# Side-chain edits in a minibinder against a Paenibacillus PIN domain-containing protein

Target sequence: MSVLDTDGLGQTVFLEQSALMAFMNPEDPYYLKARTLFYDMDDMDRRLATTNYVVFETHQWLRNHFDYSDAQIFLNTMDKAAQKGVLTIIPSSPELEQEAKRLIIDFPNYQFSLNEALTAVVMLSYQMKRIFTFNPNYSFLPKMDREIKVLPSMW

Starting binder, 94 residues: DDEESENETPEEREARRARAEQRKQRMLAFLVTDEFLEFAEAVVADAGSPELAQFLEQYKAIRERALAGETLDALLETLSGVAVFIIFMMALLL

Predicted complex (target, then binder):
């Protein structure tokens, strides 16, 4: 797929699960930084994207660590944001999943989860250039596509 | 302030802070709109549980505090992380 799209091409930010968790959990060591970065992203008219897998795992995480109603509200909010066009929830597919499994095999030192590999494959396939994450495994993305920026800078 | 731009000039730092303040003011203004209320009601209506009705009452209380002049930072200190996430996502709809 070519996504050399118009005005919004370089401004789509992938919301990775660790960023969502940091934003929503006051005990996360990145809690304040996640909130600051979210505020700054709005200044740039950022569109958001994630995968259905990230939504599923975040819902499960909320069920396990907070109230079930928190997980319900999260799911409904993500659905409403997608309906209004601010957020794109990209579904997995057999093709994307096969590419993710190949990535896991080709880069065993990173010990990717399937979710991490799917995220990478989705970003490369849709030519997304920004990812919001606190997971250091995503530092490989700029090595695969040097236009990709990991937000915030990771080391 | 934060550490993302340690070699930032004083002028660049002031501009960044001004943009962040503008963002907070837009979010605060959005909190009191009918669009935000409709979104909050839709989120609650789709799930239909008593706990989600409590979320709507929390939002209405926050809305009253915003109308009374409280800052966004003060309002967010009393909300759960999920509630703050919802506010952020709704604000992006503008």
């Amino acid at each position: 797929m070519s996504v050399l799209d118009t005005d919004g091409l370089g401004q789509t930010v992938f919301l990775e699960q660790s960023a969502l968790m940091a934003f929503m959990n006051p005990e996360d060591p990145y809690y304040l930084k996640a909130r600051t970065l979210f505020y700054d992203m709005d200044d740039m008219d950022r569109r958001l994207a994630t995968t259905n897998y990230v939504v599923f795992e975040t819902h499960q995480w909320l069920r396990n660590h907070f109230d079930y109603s928190d997980a319900q509200i999260f799911l409904n909010t993500m659905d409403k944001a997608a309906q209004k066009g601010v957020l794109t929830i990209i579904p997995s597919s057999p093709e994307l999943e096969q590419e993710a499994k190949r990535l896991i095999i080709d880069f065993p030192n990173y010990q990717f989860s399937l979710n991490e590999a799917l995220t990478a494959v989705v970003m490369l396939s849709y030519q997304m250039k920004r990812i919001f994450t606190f997971n250091p495994n995503y530092s490989f993305l700029p090595k695969m596509d040097r236009e990709i920026k990991v937000l915030p800078s990771m080391w | 302030d934060d550490e993302e731009s340690e070699n930032e000039t004083p002028e660049e730092r002031e501009a960044r802070r001004a943009r962040a303040e503008q963002r907070k003011q837009r979010m605060l203004a959005f909190l009191v709109t009918d669009e935000f209320l409709e979104f909050a009601e839709a989120v609650v209506a789709d799930a239909g549980s008593p706990e989600l009705a409590q979320f709507l009452e929390q939002y209405k209380a926050i809305r009253e505090r915003a109308l009374a002049g409280e800052t966004l930072d003060a309002l967010l200190e009393t909300l759960s992380g999920v509630a703050v996430f919802i506010i952020f996502m709704m604000a992006l709809l503008l």

The site on the target was largely helical, with a hydrophobic floor around F23, M24, F38, I73 and F74 and a charged rim including R35, D42, D43, K80 and K84. The binder laid helix 5 along the floor, while helices 1, 2 and 3 met the edges. All structures and binding outcomes here come from computation, and none has been measured.

Each candidate was compared with the reference, meaning the best design so far, which was initially the starting binder.

## F to E at position 39

Given F to E at position 39, the candidate was expected to roughly equal the reference in binding. On helix 2, the phenylalanine had rested against target T77 and K80, whereas glutamate formed salt bridges with target K80 and K84. Charge pairing may have offset the lost packing and a lost backbone hydrogen bond from binder V43 to target N76. The edit was not kept.

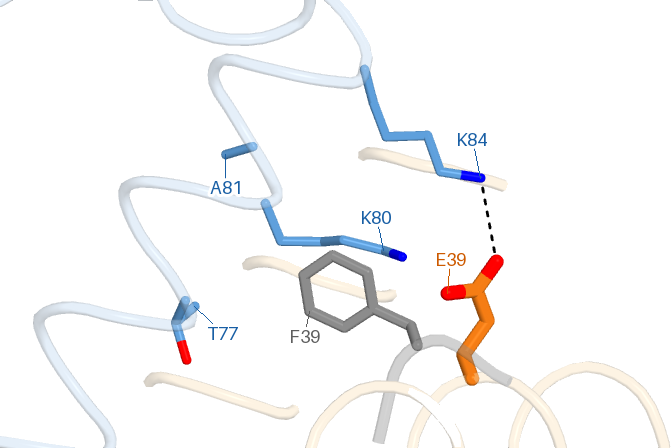
F to E at position 39, with the old side chain gray, the new one orange, and target T77, K80, A81 and K84 blue. Each close-up shows one of several predicted models, with close polar atoms joined by dashes; the text counts only contacts that most of the models share.

## A to E at position 47

Relative to the reference, A to E at position 47 hardly altered the predicted association. This helix 2 alanine had only grazed target N76. The longer glutamate settled against it, apparently to little benefit, and the reference stood.

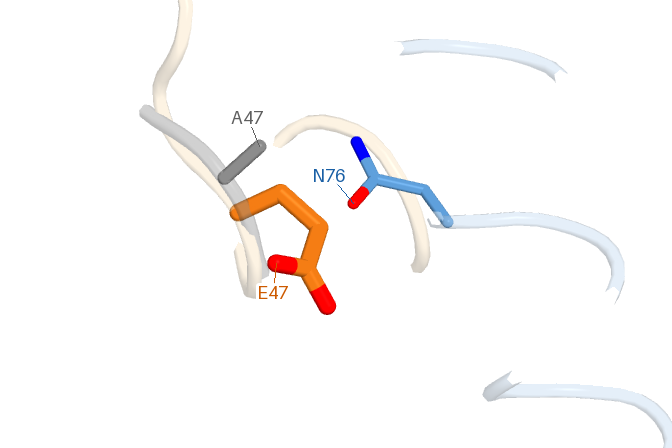
A to E at position 47 beside target N76, with the old binder superimposed on the new pose.

## R to K at position 23 and G to Y at position 81

The binder bearing R to K at position 23 and G to Y at position 81 was predicted to engage the target less tightly than the reference. On helix 1, the arginine had contacted target Y39 and paired with D42. On helix 5, the glycine had sat just within reach of target F23, M24 and R35.

The candidate could not be placed reliably. Tyrosine may have crowded the floor, or lysine may have replaced arginine poorly, but the effects could not be separated. Both edits were dropped.

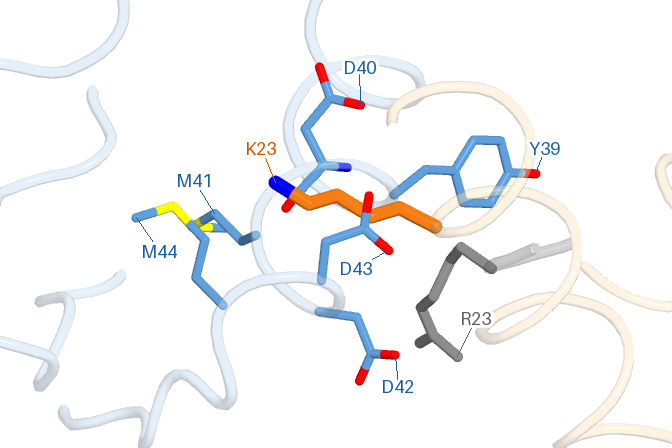
R to K at position 23 near target Y39, D42 and D43, with the candidate superimposed on the earlier design's pose.

## L to M at position 52 and F to Y at position 88

Together, L to M at position 52 and F to Y at position 88 were expected to leave affinity about the same. Methionine on helix 3 preserved leucine's contact with target I73. On helix 5, phenylalanine had nestled among target F23, F38 and Y39, while tyrosine retained only F23. A new salt bridge from binder E4 to target K33 may have compensated. Neither edit was carried forward.

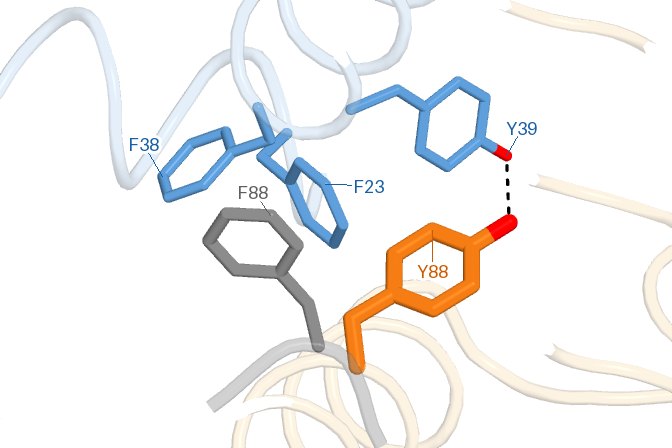
F to Y at position 88, with target F23, F38 and Y39.

## I to F at position 86

Given I to F at position 86, the candidate was expected to far surpass the reference in binding. This helix 5 isoleucine had touched target I73 and T77. Phenylalanine touched only T77, and binder M90 now reached target K80. The larger ring may have seated the helix better, though the contacts alone did not explain so large a gain. This candidate became the reference.

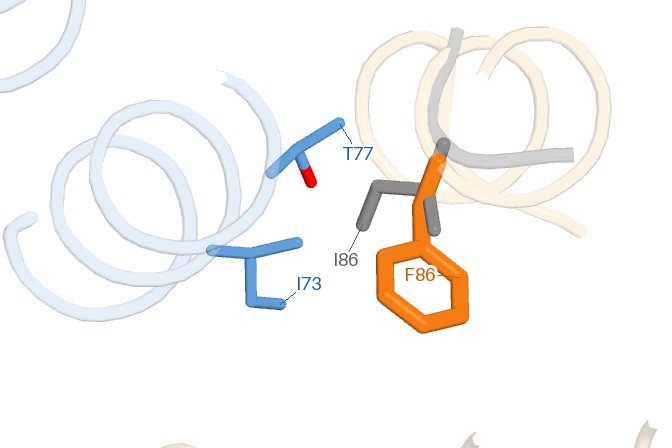
I to F at position 86, with target I73 and T77.

## E to D at position 77

Relative to the new reference, E to D at position 77 strengthened the modelled association. The helix 4 glutamate had lacked a steady partner, but aspartate formed a salt bridge with target R35, as did binder D73. Since the charge was unchanged, the shorter side chain probably positioned its carboxylate better. The edit was kept.

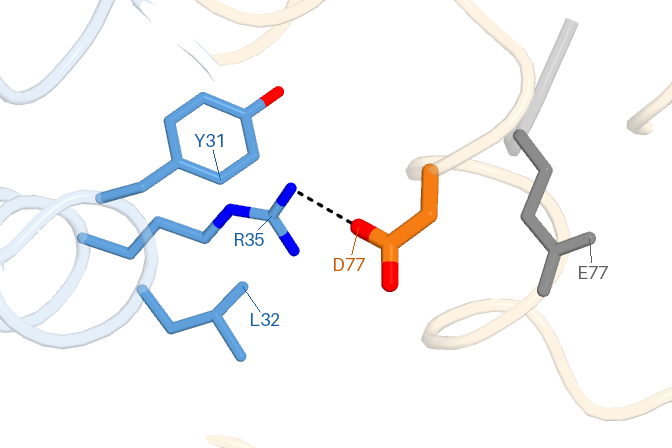
E to D at position 77, with target Y31, L32 and R35.

## V to T at position 82

The binder bearing V to T at position 82 was predicted to hold the target less tightly than the reference. From helix 5, valine had fitted among target M24, D70, I73 and F74. Threonine hydrogen-bonded to target D70 and reached L62, but lost I73 and F74. That bond presumably did not repay burying a hydroxyl in a mostly nonpolar pocket, and valine stayed.

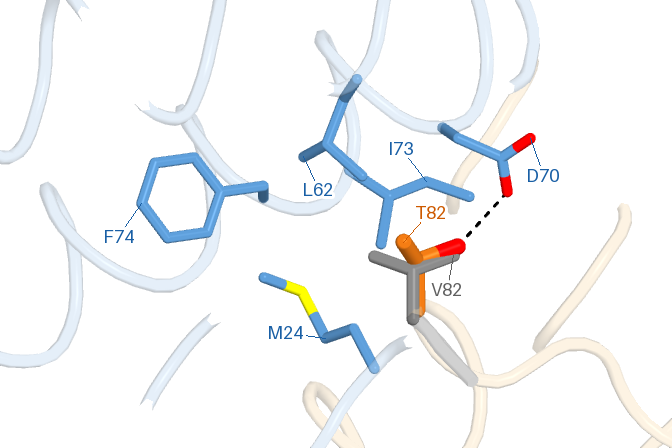
V to T at position 82, with target M24, L62, D70, I73 and F74.

## F to K at position 30 and V to T at position 82

Combining F to K at position 30 with V to T at position 82 was expected to lower affinity. On helix 1, phenylalanine had made no lasting target contact. Lysine paired with target D42, which binder R26 released. Threonine again bonded to target D70 while giving up hydrophobic contacts, and its earlier result made it the likelier cause. The pair was set aside.

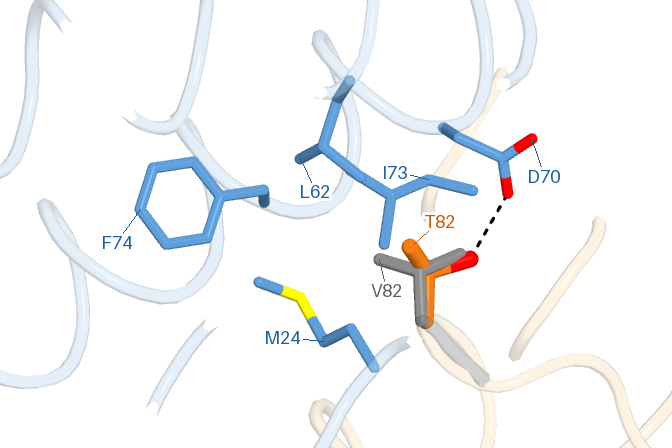
V to T at position 82 in this candidate, amid target M24, D70, I73 and F74.

## V to A at position 84

Given V to A at position 84, the candidate was expected to fall far short of the reference in binding. The helix 5 valine had leaned on target F23, whereas alanine only brushed target F23 and R35. Salt bridges from binder R26 to target D42 and from binder D73 to target R35 also disappeared, suggesting that valine's bulk steadied the wider interface. Valine was retained.

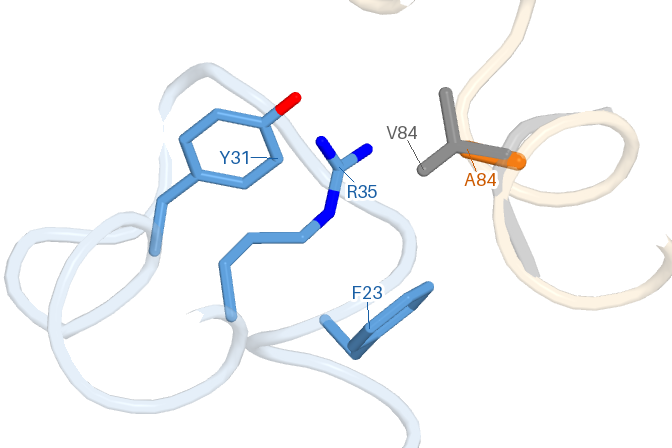
V to A at position 84, with target F23, Y31 and R35.

## L to K at position 76 and V to T at position 82

Relative to the reference, L to K at position 76 with V to T at position 82 greatly weakened the predicted association. The helix 4 leucine had skimmed target R35, and lysine found no stable partner. Threonine again traded target I73 and F74 for a hydrogen bond to D70. The loss exceeded that with threonine alone, perhaps because lysine put positive charge near target R35, whose bridge to binder D73 broke. Neither edit was kept.

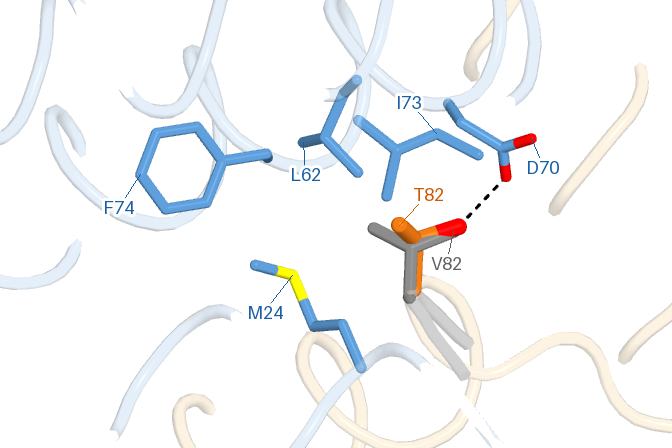
V to T at position 82, surrounded by target M24, L62, D70, I73 and F74.

## F to K at position 30 and F to V at position 55

The binder bearing F to K at position 30 and F to V at position 55 was predicted to engage the target more tightly than the reference. Lysine again turned an idle position into a salt bridge with target D42, replacing that of binder R26. On helix 3, valine maintained phenylalanine's contact with target I73 using less bulk. Either edit could have helped, since neither was tried alone. Both entered the reference.

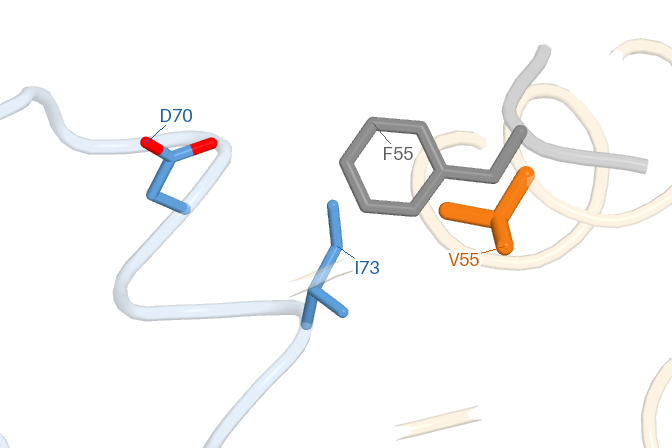
F to V at position 55, with target D70 and I73.

## L to P at position 92

L to P at position 92 was expected to lower affinity. Leucine, near the end of helix 5, had lain against target F38, M41 and D42, while proline scarcely reached target D42 and V86. Proline is shorter and lacks a backbone amide hydrogen, so it probably cost both packing and helix stability. The edit was dropped.

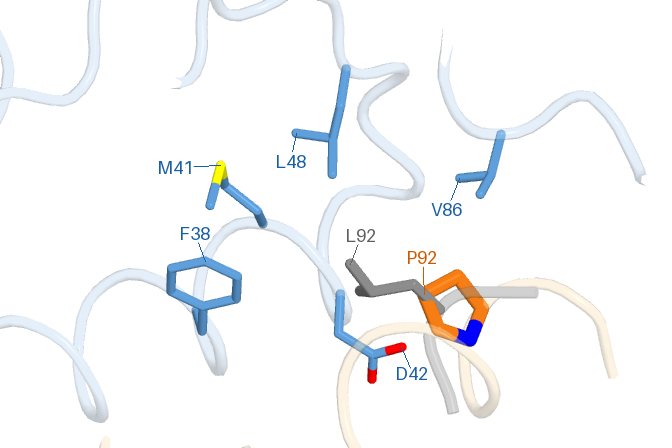
L to P at position 92, with target F38, M41, D42, L48 and V86.

## F to T at position 85 and L to N at position 92

Given F to T at position 85 and L to N at position 92, the candidate was expected to bind far more weakly than the reference. The phenylalanine had been enclosed by target L20, F23, M24, F38, F74, T77 and M78, with the leucine covering target F38 and M41. No dependable pose emerged. Smaller polar side chains plausibly left helix 5 without its hydrophobic anchors, though each edit's share was unknown. The reference stood.

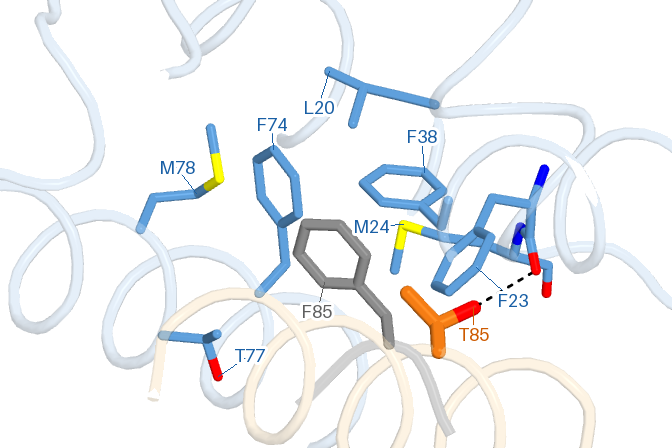
F to T at position 85, with target L20, F23, M24, F38, F74, T77 and M78.

## D to I at position 1

Relative to the reference, D to I at position 1 made little difference to the computed association. The aspartate, in the terminal loop, had formed salt bridges with target R130 and K149, while isoleucine made no persistent contact. Such bridges from a probably mobile terminus may have been worth little. Aspartate stayed.

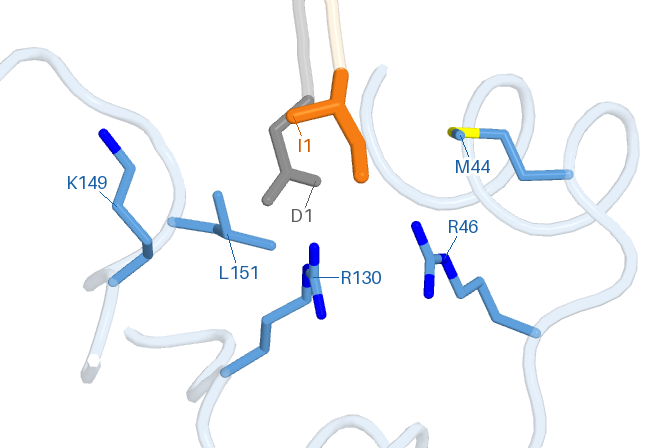
D to I at position 1, with target R46, R130 and K149.

## F to Y at position 86

The binder bearing F to Y at position 86 was predicted to engage the target about as tightly as the reference. Both rings rested on target T77, suggesting room for the hydroxyl. Added contacts from binder M89 to target A81, and from binder M90 and L93 to target K80, brought no clear advantage. Phenylalanine was retained.

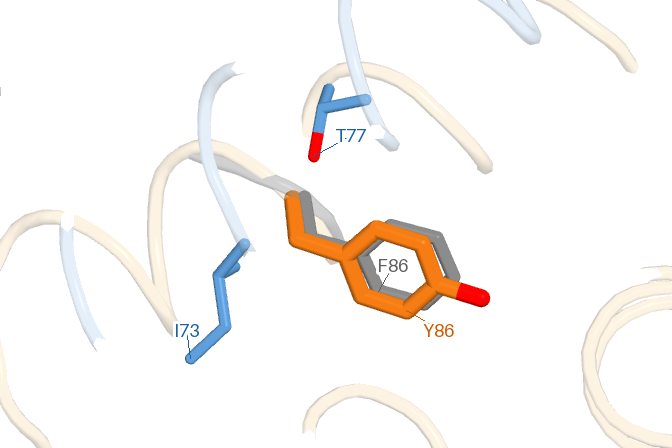
F to Y at position 86, with target I73 and T77.

## The best design and what the target favors

The best design combined I to F at position 86, E to D at position 77, F to K at position 30 and F to V at position 55. It was predicted to bind far better than the start, with a confidently modelled interface.

Final sequence: DDEESENETPEEREARRARAEQRKQRMLAKLVTDEFLEFAEAVVADAGSPELAQVLEQYKAIRERALAGETLDALLDTLSGVAVFFIFMMALLL

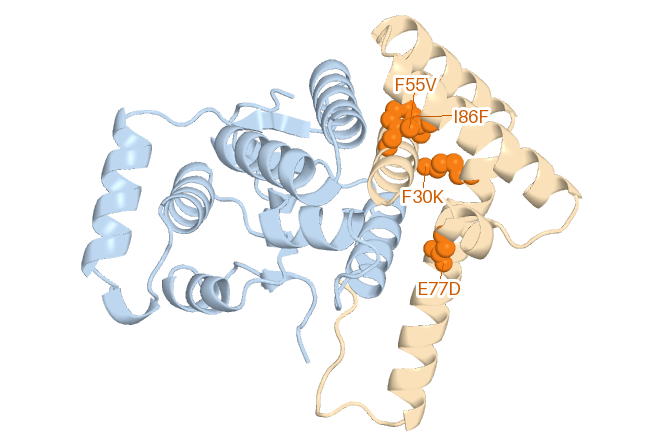
The final complex, with the target pale blue, the binder pale orange, and side chains that differ from the start as orange spheres.

The predictions favor a hydrophobic face on binder helix 5: F85 in the central pocket, valines at 82 and 84, an aromatic ring at 86 over target T77, and leucine at 92. At the rim they favor complementary charge, with binder D73 and D77 facing target R35. Lysine at binder position 30, facing target D42, is favored in combination with valine at 55 against target I73.

They disfavor a polar side chain at binder position 82, a smaller one at 84, proline at 92, polar replacements at 85 and 92 together, and probably positive charge at 76. Lysine at 23 combined with tyrosine at 81 is also disfavored, while positions 1, 39 and 47 appear more forgiving.